Student: The target is a CSD domain-containing protein, with this sequence: MATVKGTVKWFNSRKGFGFINSEEGTDIFVHYTALSGRDDEYKTLNENDKVEFEIVEGQKGPQASNVVVTEKAPPNPYNSGGKRDFRF

The starting minibinder is: SRQLRYIYESMMSVLEDLMIEMNRKGLSVRRIREFADEMFDDVAYFLTEMAREKVLRSDSRRDIRRARREARRLMRKFRRRARAILREYRRANQ

Structure prediction before any mutation:
Amino acid sequence: MATVKGTVKWFNSRKGFGFINSEEGTDIFVHYTALSGRDDEYKTLNENDKVEFEIVEGQKGPQASNVVVTEKAPPNPYNSGGKRDFRF
Amino acid sequence: SRQLRYIYESMMSVLEDLMIEMNRKGLSVRRIREFADEMFDDVAYFLTEMAREKVLRSDSRRDIRRARREARRLMRKFRRRARAILREYRRANQ
Repeated sequence: MATVKGTVKWFNSRKGFGFINSEEGTDIFVHYTALSGRDDEYKTLNENDKVEFEIVEGQKGPQASNVVVTEKAPPNPYNSGGKRDFRF
Repeated sequence: SRQLRYIYESMMSVLEDLMIEMNRKGLSVRRIREFADEMFDDVAYFLTEMAREKVLRSDSRRDIRRARREARRLMRKFRRRARAILREYRRANQ
């Protein structure tokens, strides 16, 4: 299956979802469970991270799958780390 | 417009799934409402940004107004759906 490249447009770590801007300019929904890696590893995204992923058809339309961060963005000074986590 | 609906449907799905889990874990209706309000702010942000990006790709003032109207309609639908879910939980938890 073709791997798509993109840049994280926004990701809310507390709610566990966000959007990736694909190379073709469309925004693709991503849920934290689609991030690759072990459960005890870093599984979040930051604005402007470079990623590779696959697009799968979900019940509510396309969404990202097997998301891998290929290049981390510099720290975002406006990203306050909100402490409440809604991920279960 | 298709992208606007996609954003709405994706975020509404997250809202519904997380509200179900919050209710299952015994969180109060007040806490679930706080989550829904924060989701509303996220929805507002993304729908507004998508409408703005569509404008940048179009020179038509008519297209700008249509995109903004569609975004506002979707915002109202999001809020109504969240309120309906909260009403169900209040009834079930009385």

Tutor: All structures and binding effects here are model predictions, not experimental findings.

Student: Relative to the starting design, our parent, does binder Tyr6 to Phe bind more tightly or more loosely?

Tutor: More loosely, by prediction. Tyr6, in the first helix, lies against target Phe19, Ile28, Phe29 and Pro62, and hydrogen-bonds to the backbone of the last two. Phe lacks the hydroxyl, which probably explains the loss, though the mutant cannot be placed reliably.

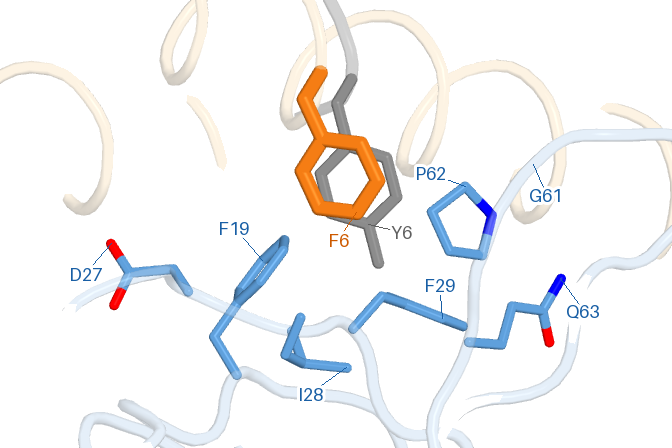
Tyr6 to Phe near target Phe29 and Pro62, with the old side chain gray, the new one orange and target residues blue. In every panel, a dashed line is a polar contact in that particular model; the text counts only contacts that most of the models share.

Student: Imagine changing only binder Ser13 to Trp. How would affinity compare?

Tutor: Predicted affinity is lower. Ser13 just grazes target Lys60. A bulky indole may not fit there, but the mutant's placement is too uncertain to tell.

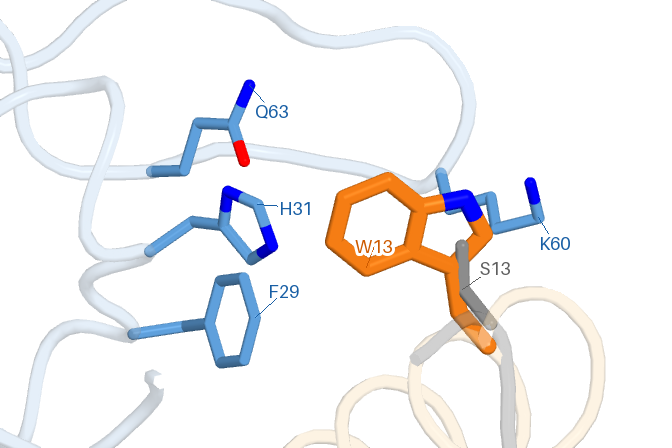
Ser13 to Trp, with target Lys60 and Gln63.

Student: Should I prioritize Arg31 to Tyr, in the binder's second helix?

Tutor: There is no particular reason to; predicted binding is about unchanged. Arg31 sits near the like charge of target Arg84. Tyr instead rests against target Arg84 and Phe86 and hydrogen-bonds to the Asp85 backbone. These attractive-looking contacts bring no clear gain, so the parent stays.

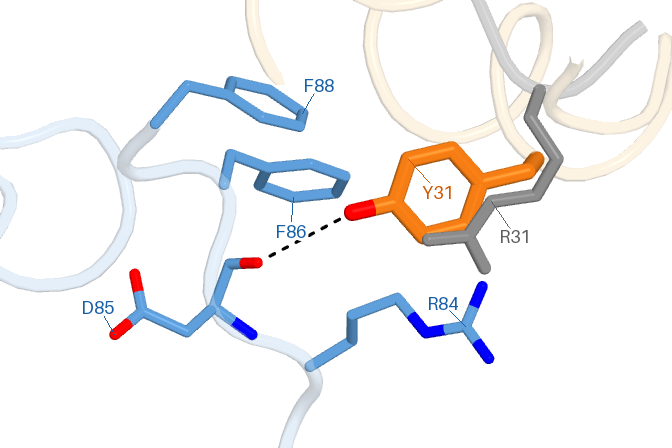
Arg31 to Tyr, with target Arg84, Asp85 and Phe86.

Student: Does binder Ser10 to Lys improve binding, or is it a liability?

Tutor: It greatly improves predicted binding, and this mutant becomes the parent. Ser10 touches target Phe19 and Phe29. Lys lies along target Phe29 and Gly61, hydrogen-bonding to Gln63 and the backbone of Lys60 and Gly61. Its long carbon chain seems to suit the aromatic surface while delivering an amine to the loop.

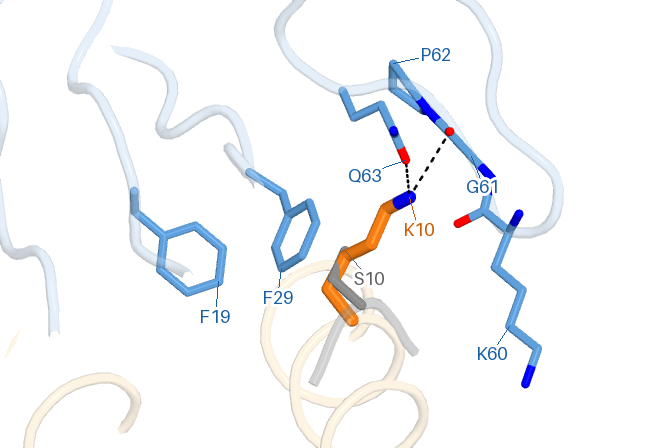
Ser10 to Lys, with target Phe29, Lys60, Gly61 and Gln63.

Student: Is binder Met22 to Gln tighter or looser than this parent?

Tutor: Far looser in the model. Met22, late in the first helix, nestles against Phe86 and Phe88 in the target's tail, whereas Gln makes no lasting contact. A polar amide presumably suits those rings poorly, and new contacts around target Trp10 and Asn12 don't compensate.

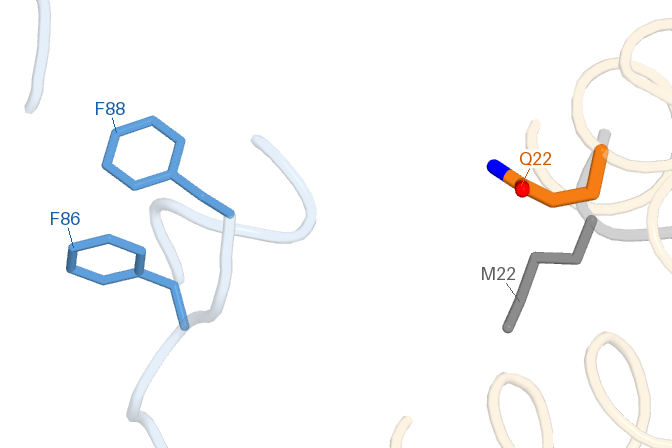
Met22 to Gln, with target Phe86 and Phe88.

Student: Suppose the binder differs only by Gln3 to Glu. What happens to affinity?

Tutor: Computed affinity is much lower. Gln3 hydrogen-bonds to the backbone of target Asp27, and Glu loses that contact. It cannot donate a hydrogen bond, and its charge is probably repelled by the aspartate.

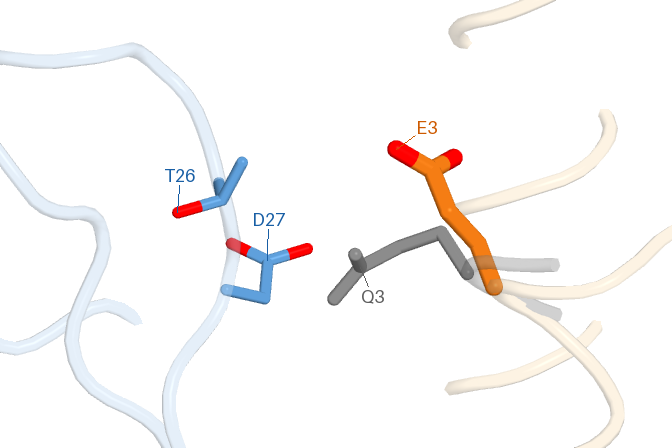
Gln3 to Glu, with target Thr26 and Asp27.

Student: Is binder Lys25 to Arg worth prioritizing?

Tutor: No; predicted binding falls sharply. Lys25 leans against target Phe88, while the mutant has no dependable binding arrangement. The charge is preserved, and the contacts don't explain so large a loss.

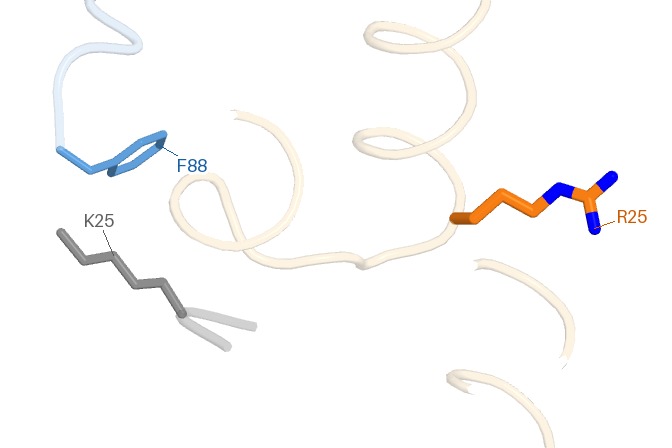
Lys25 to Arg near target Phe88, with the mutant overlaid on the parent's pose.

Student: Is binder Tyr6 to Arg a help or a liability?

Tutor: A large predicted liability. Tyr6 both touches target Phe29 and Pro62 and bonds to their backbone. The mutant's position is unresolved, but a flexible, charged chain plausibly cannot replace a rigid ring holding a hydroxyl in place.

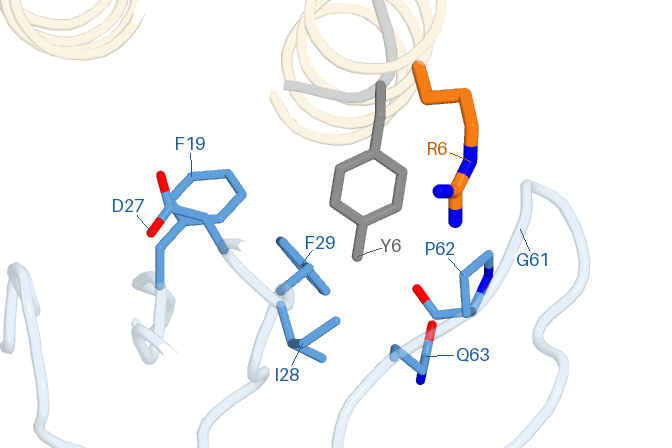
Tyr6 to Arg near target Phe29 and Pro62, with the mutant overlaid on the parent's pose.

Student: Does binder Met11 to Ile tighten or loosen binding?

Tutor: The model says it loosens it. Both side chains meet target Phe17 and Phe19, although binder Tyr6 loses touch with target Phe29. The contacts explain little; perhaps branched Ile adapts to the rings less well than flexible Met.

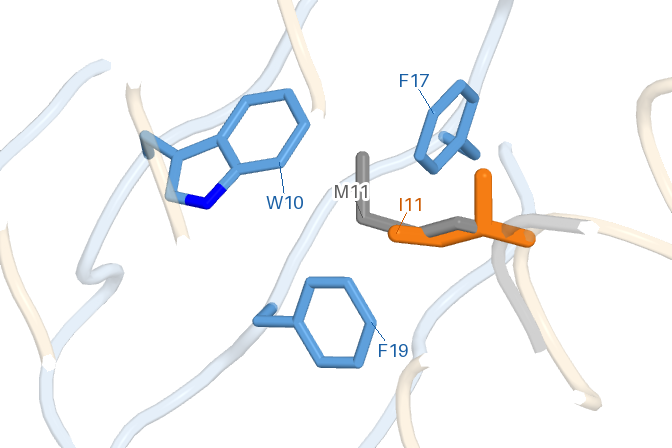
Met11 to Ile, with target Trp10, Phe17 and Phe19.

Student: Picture binder Phe35 to Trp alone. How does affinity compare?

Tutor: It is expected to be much lower. Phe35, in the second helix, contacts target Lys15 and Phe86. Trp keeps Lys15 but trades Phe86 for Arg14, suggesting that the larger ring costs a useful aromatic pairing.

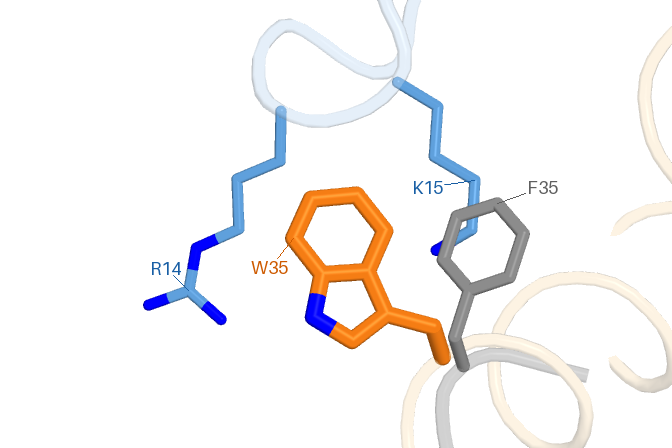
Phe35 to Trp near target Arg14 and Lys15, with the parent overlaid on the mutant's pose.

Student: Should binder Phe46 to Trp be high on my list?

Tutor: No, deprioritize it; modelled binding drops steeply. Phe46 fits against target Lys9, Trp10 and Phe19, while Trp retains only Trp10. The indole is probably too large to settle among all three.

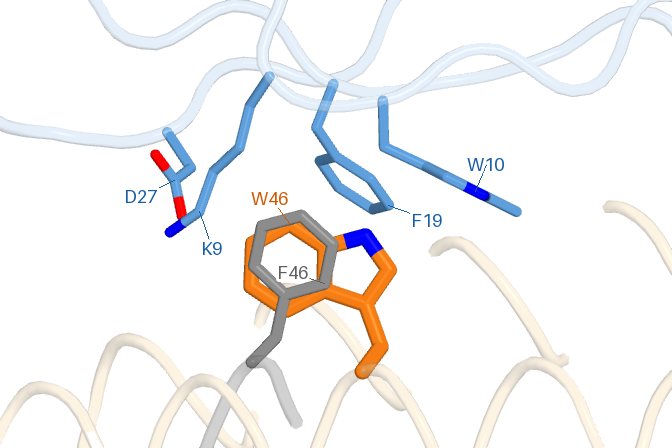
Phe46 to Trp, with target Lys9, Trp10 and Phe19.

Student: Does binder Ile7 to Phe help or hurt?

Tutor: It hurts predicted binding badly. Either residue contacts target Phe19, but the neighbours shift: binder Tyr6, for example, exchanges target Phe29 for Phe19. The extra bulk may disturb how the first helix sits, though the contacts give no clear cause.

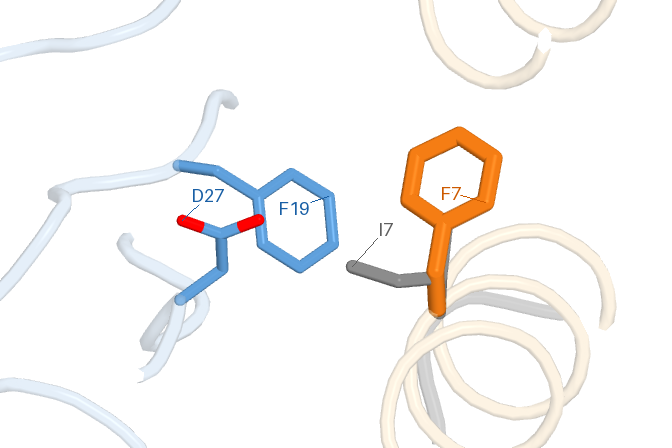
Ile7 to Phe, with target Phe19 and Asp27.

Student: Is the binder tighter or looser with Lys10 to Asn?

Tutor: Looser, as computed. Asn preserves the contact with target Phe29 and the hydrogen bonds to Gln63 and the Lys60 backbone, but gives up Gly61. Being shorter and uncharged, it seems to do only part of the lysine's job.

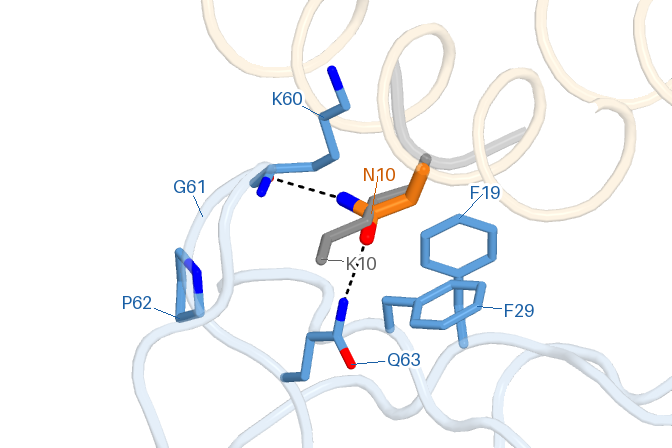
Lys10 to Asn, with target Phe29, Lys60, Gly61 and Gln63.

Student: And if the only difference is binder Lys10 to Thr?

Tutor: Predicted affinity is far lower. Thr touches target Phe19 and Phe29, as Ser did, and loses the lysine's hydrogen bonds to Lys60, Gly61 and Gln63. Across these residues, reaching the loop with a hydrogen-bond donor appears to be what counts.

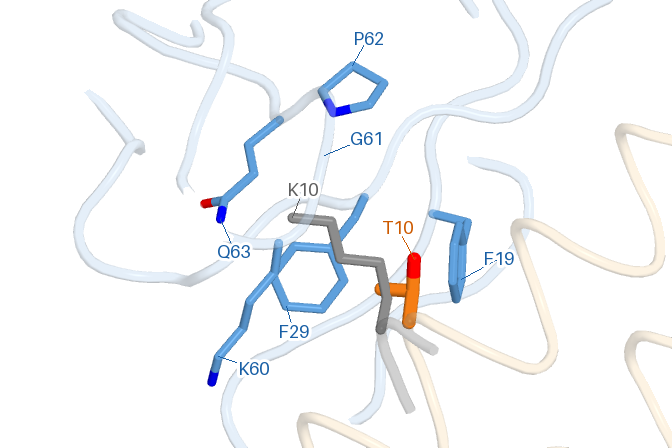
Lys10 to Thr, with target Phe19, Phe29, Lys60, Gly61 and Gln63.

Student: Would you prioritize binder Glu49 to Arg?

Tutor: Yes; predicted binding rises, making this the new parent. Glu49, in the second helix, has no persistent partner on the target. Arg forms a salt bridge with target Glu47, runs alongside Lys9 and hydrogen-bonds to its backbone. Its length and reversed charge likely put an idle position to work.

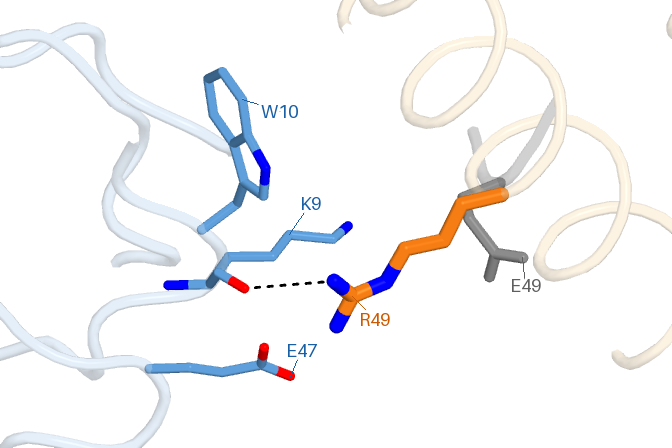
Glu49 to Arg, with target Lys9, Trp10 and Glu47.

Student: Is binder Leu18 to Lys an improvement or a liability?

Tutor: A predicted improvement, and it is carried forward. Leu18 touches target Phe88, whereas Lys hydrogen-bonds to the backbone of target Phe86. Binder Glu34 also gains a salt bridge with target Arg84, and binder Met50 meets target Lys9. The tail may be better held by polar links here.

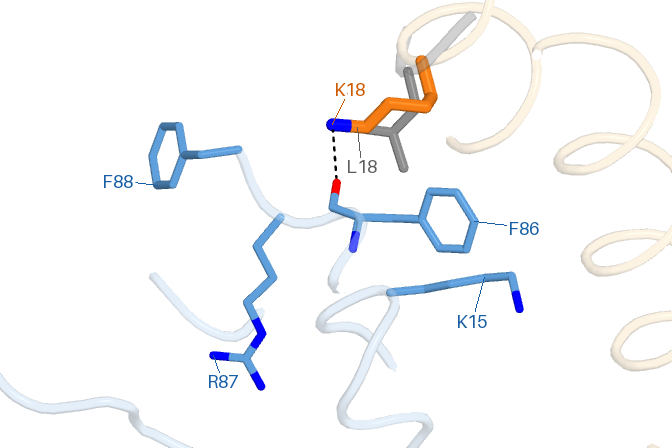
Leu18 to Lys, with target Phe86, Arg87 and Phe88.

Student: Against that parent, is binder Tyr6 to Leu tighter or looser?

Tutor: Much looser, by prediction. Tyr6 lies against target Ile28 and Pro62 and bonds to the backbone of Phe29 and Pro62; Leu keeps no stable contact. Taken with Phe and Arg, this suggests the site needs both ring and hydroxyl.

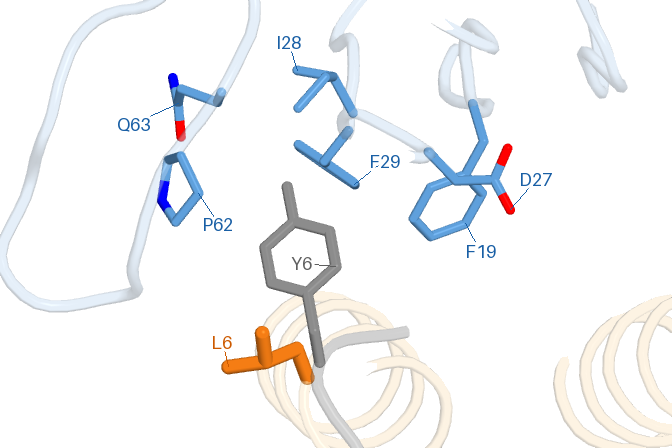
Tyr6 to Leu, with target Ile28, Phe29 and Pro62.

Student: Which design is best overall?

Tutor: The one combining Ser10 to Lys, Glu49 to Arg and Leu18 to Lys. It is predicted to bind far better than the start, with a confidently modelled interface: SRQLRYIYEKMMSVLEDKMIEMNRKGLSVRRIREFADEMFDDVAYFLTRMAREKVLRSDSRRDIRRARREARRLMRKFRRRARAILREYRRANQ

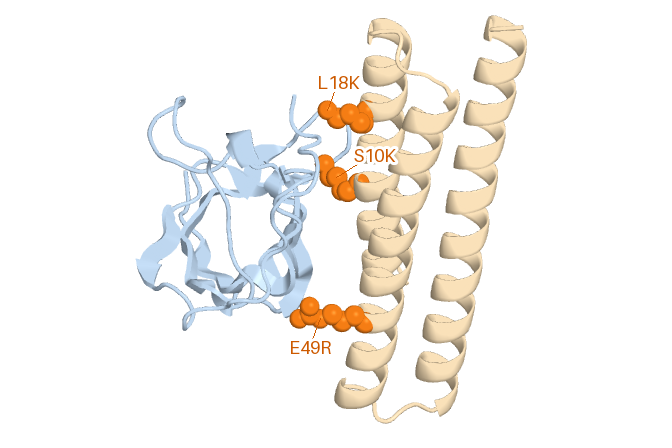
The final complex, with the target pale blue, the binder pale orange and side chains that differ from the start as orange spheres.

Student: So what does this target want from a binder?

Tutor: The predictions favor covering the target's Trp10, Phe17, Phe19 and Phe29 with well-fitted hydrophobic side chains: binder Ile7, Met11, Val14, Met39 and Phe46. Nearby, they favor hydrogen bonds to the target's backbone from binder Gln3, Tyr6 and especially the long Lys10.

Toward the edges, they favor binder Arg49 against target Glu47, and binder Lys18 and Phe35 against target Phe86. Acidic binder residues at 17, 34, 38, 42 and 53 pair with the target's lysines and arginines, though no edit tests them. Binder Met22 and Lys25 seem worth keeping, even though neither contacts the target in the final model.

In the binder, they argue against replacing Tyr6, shortening Lys10, an acid at 3, branching at 11, and larger aromatics at 7, 13, 35 or 46.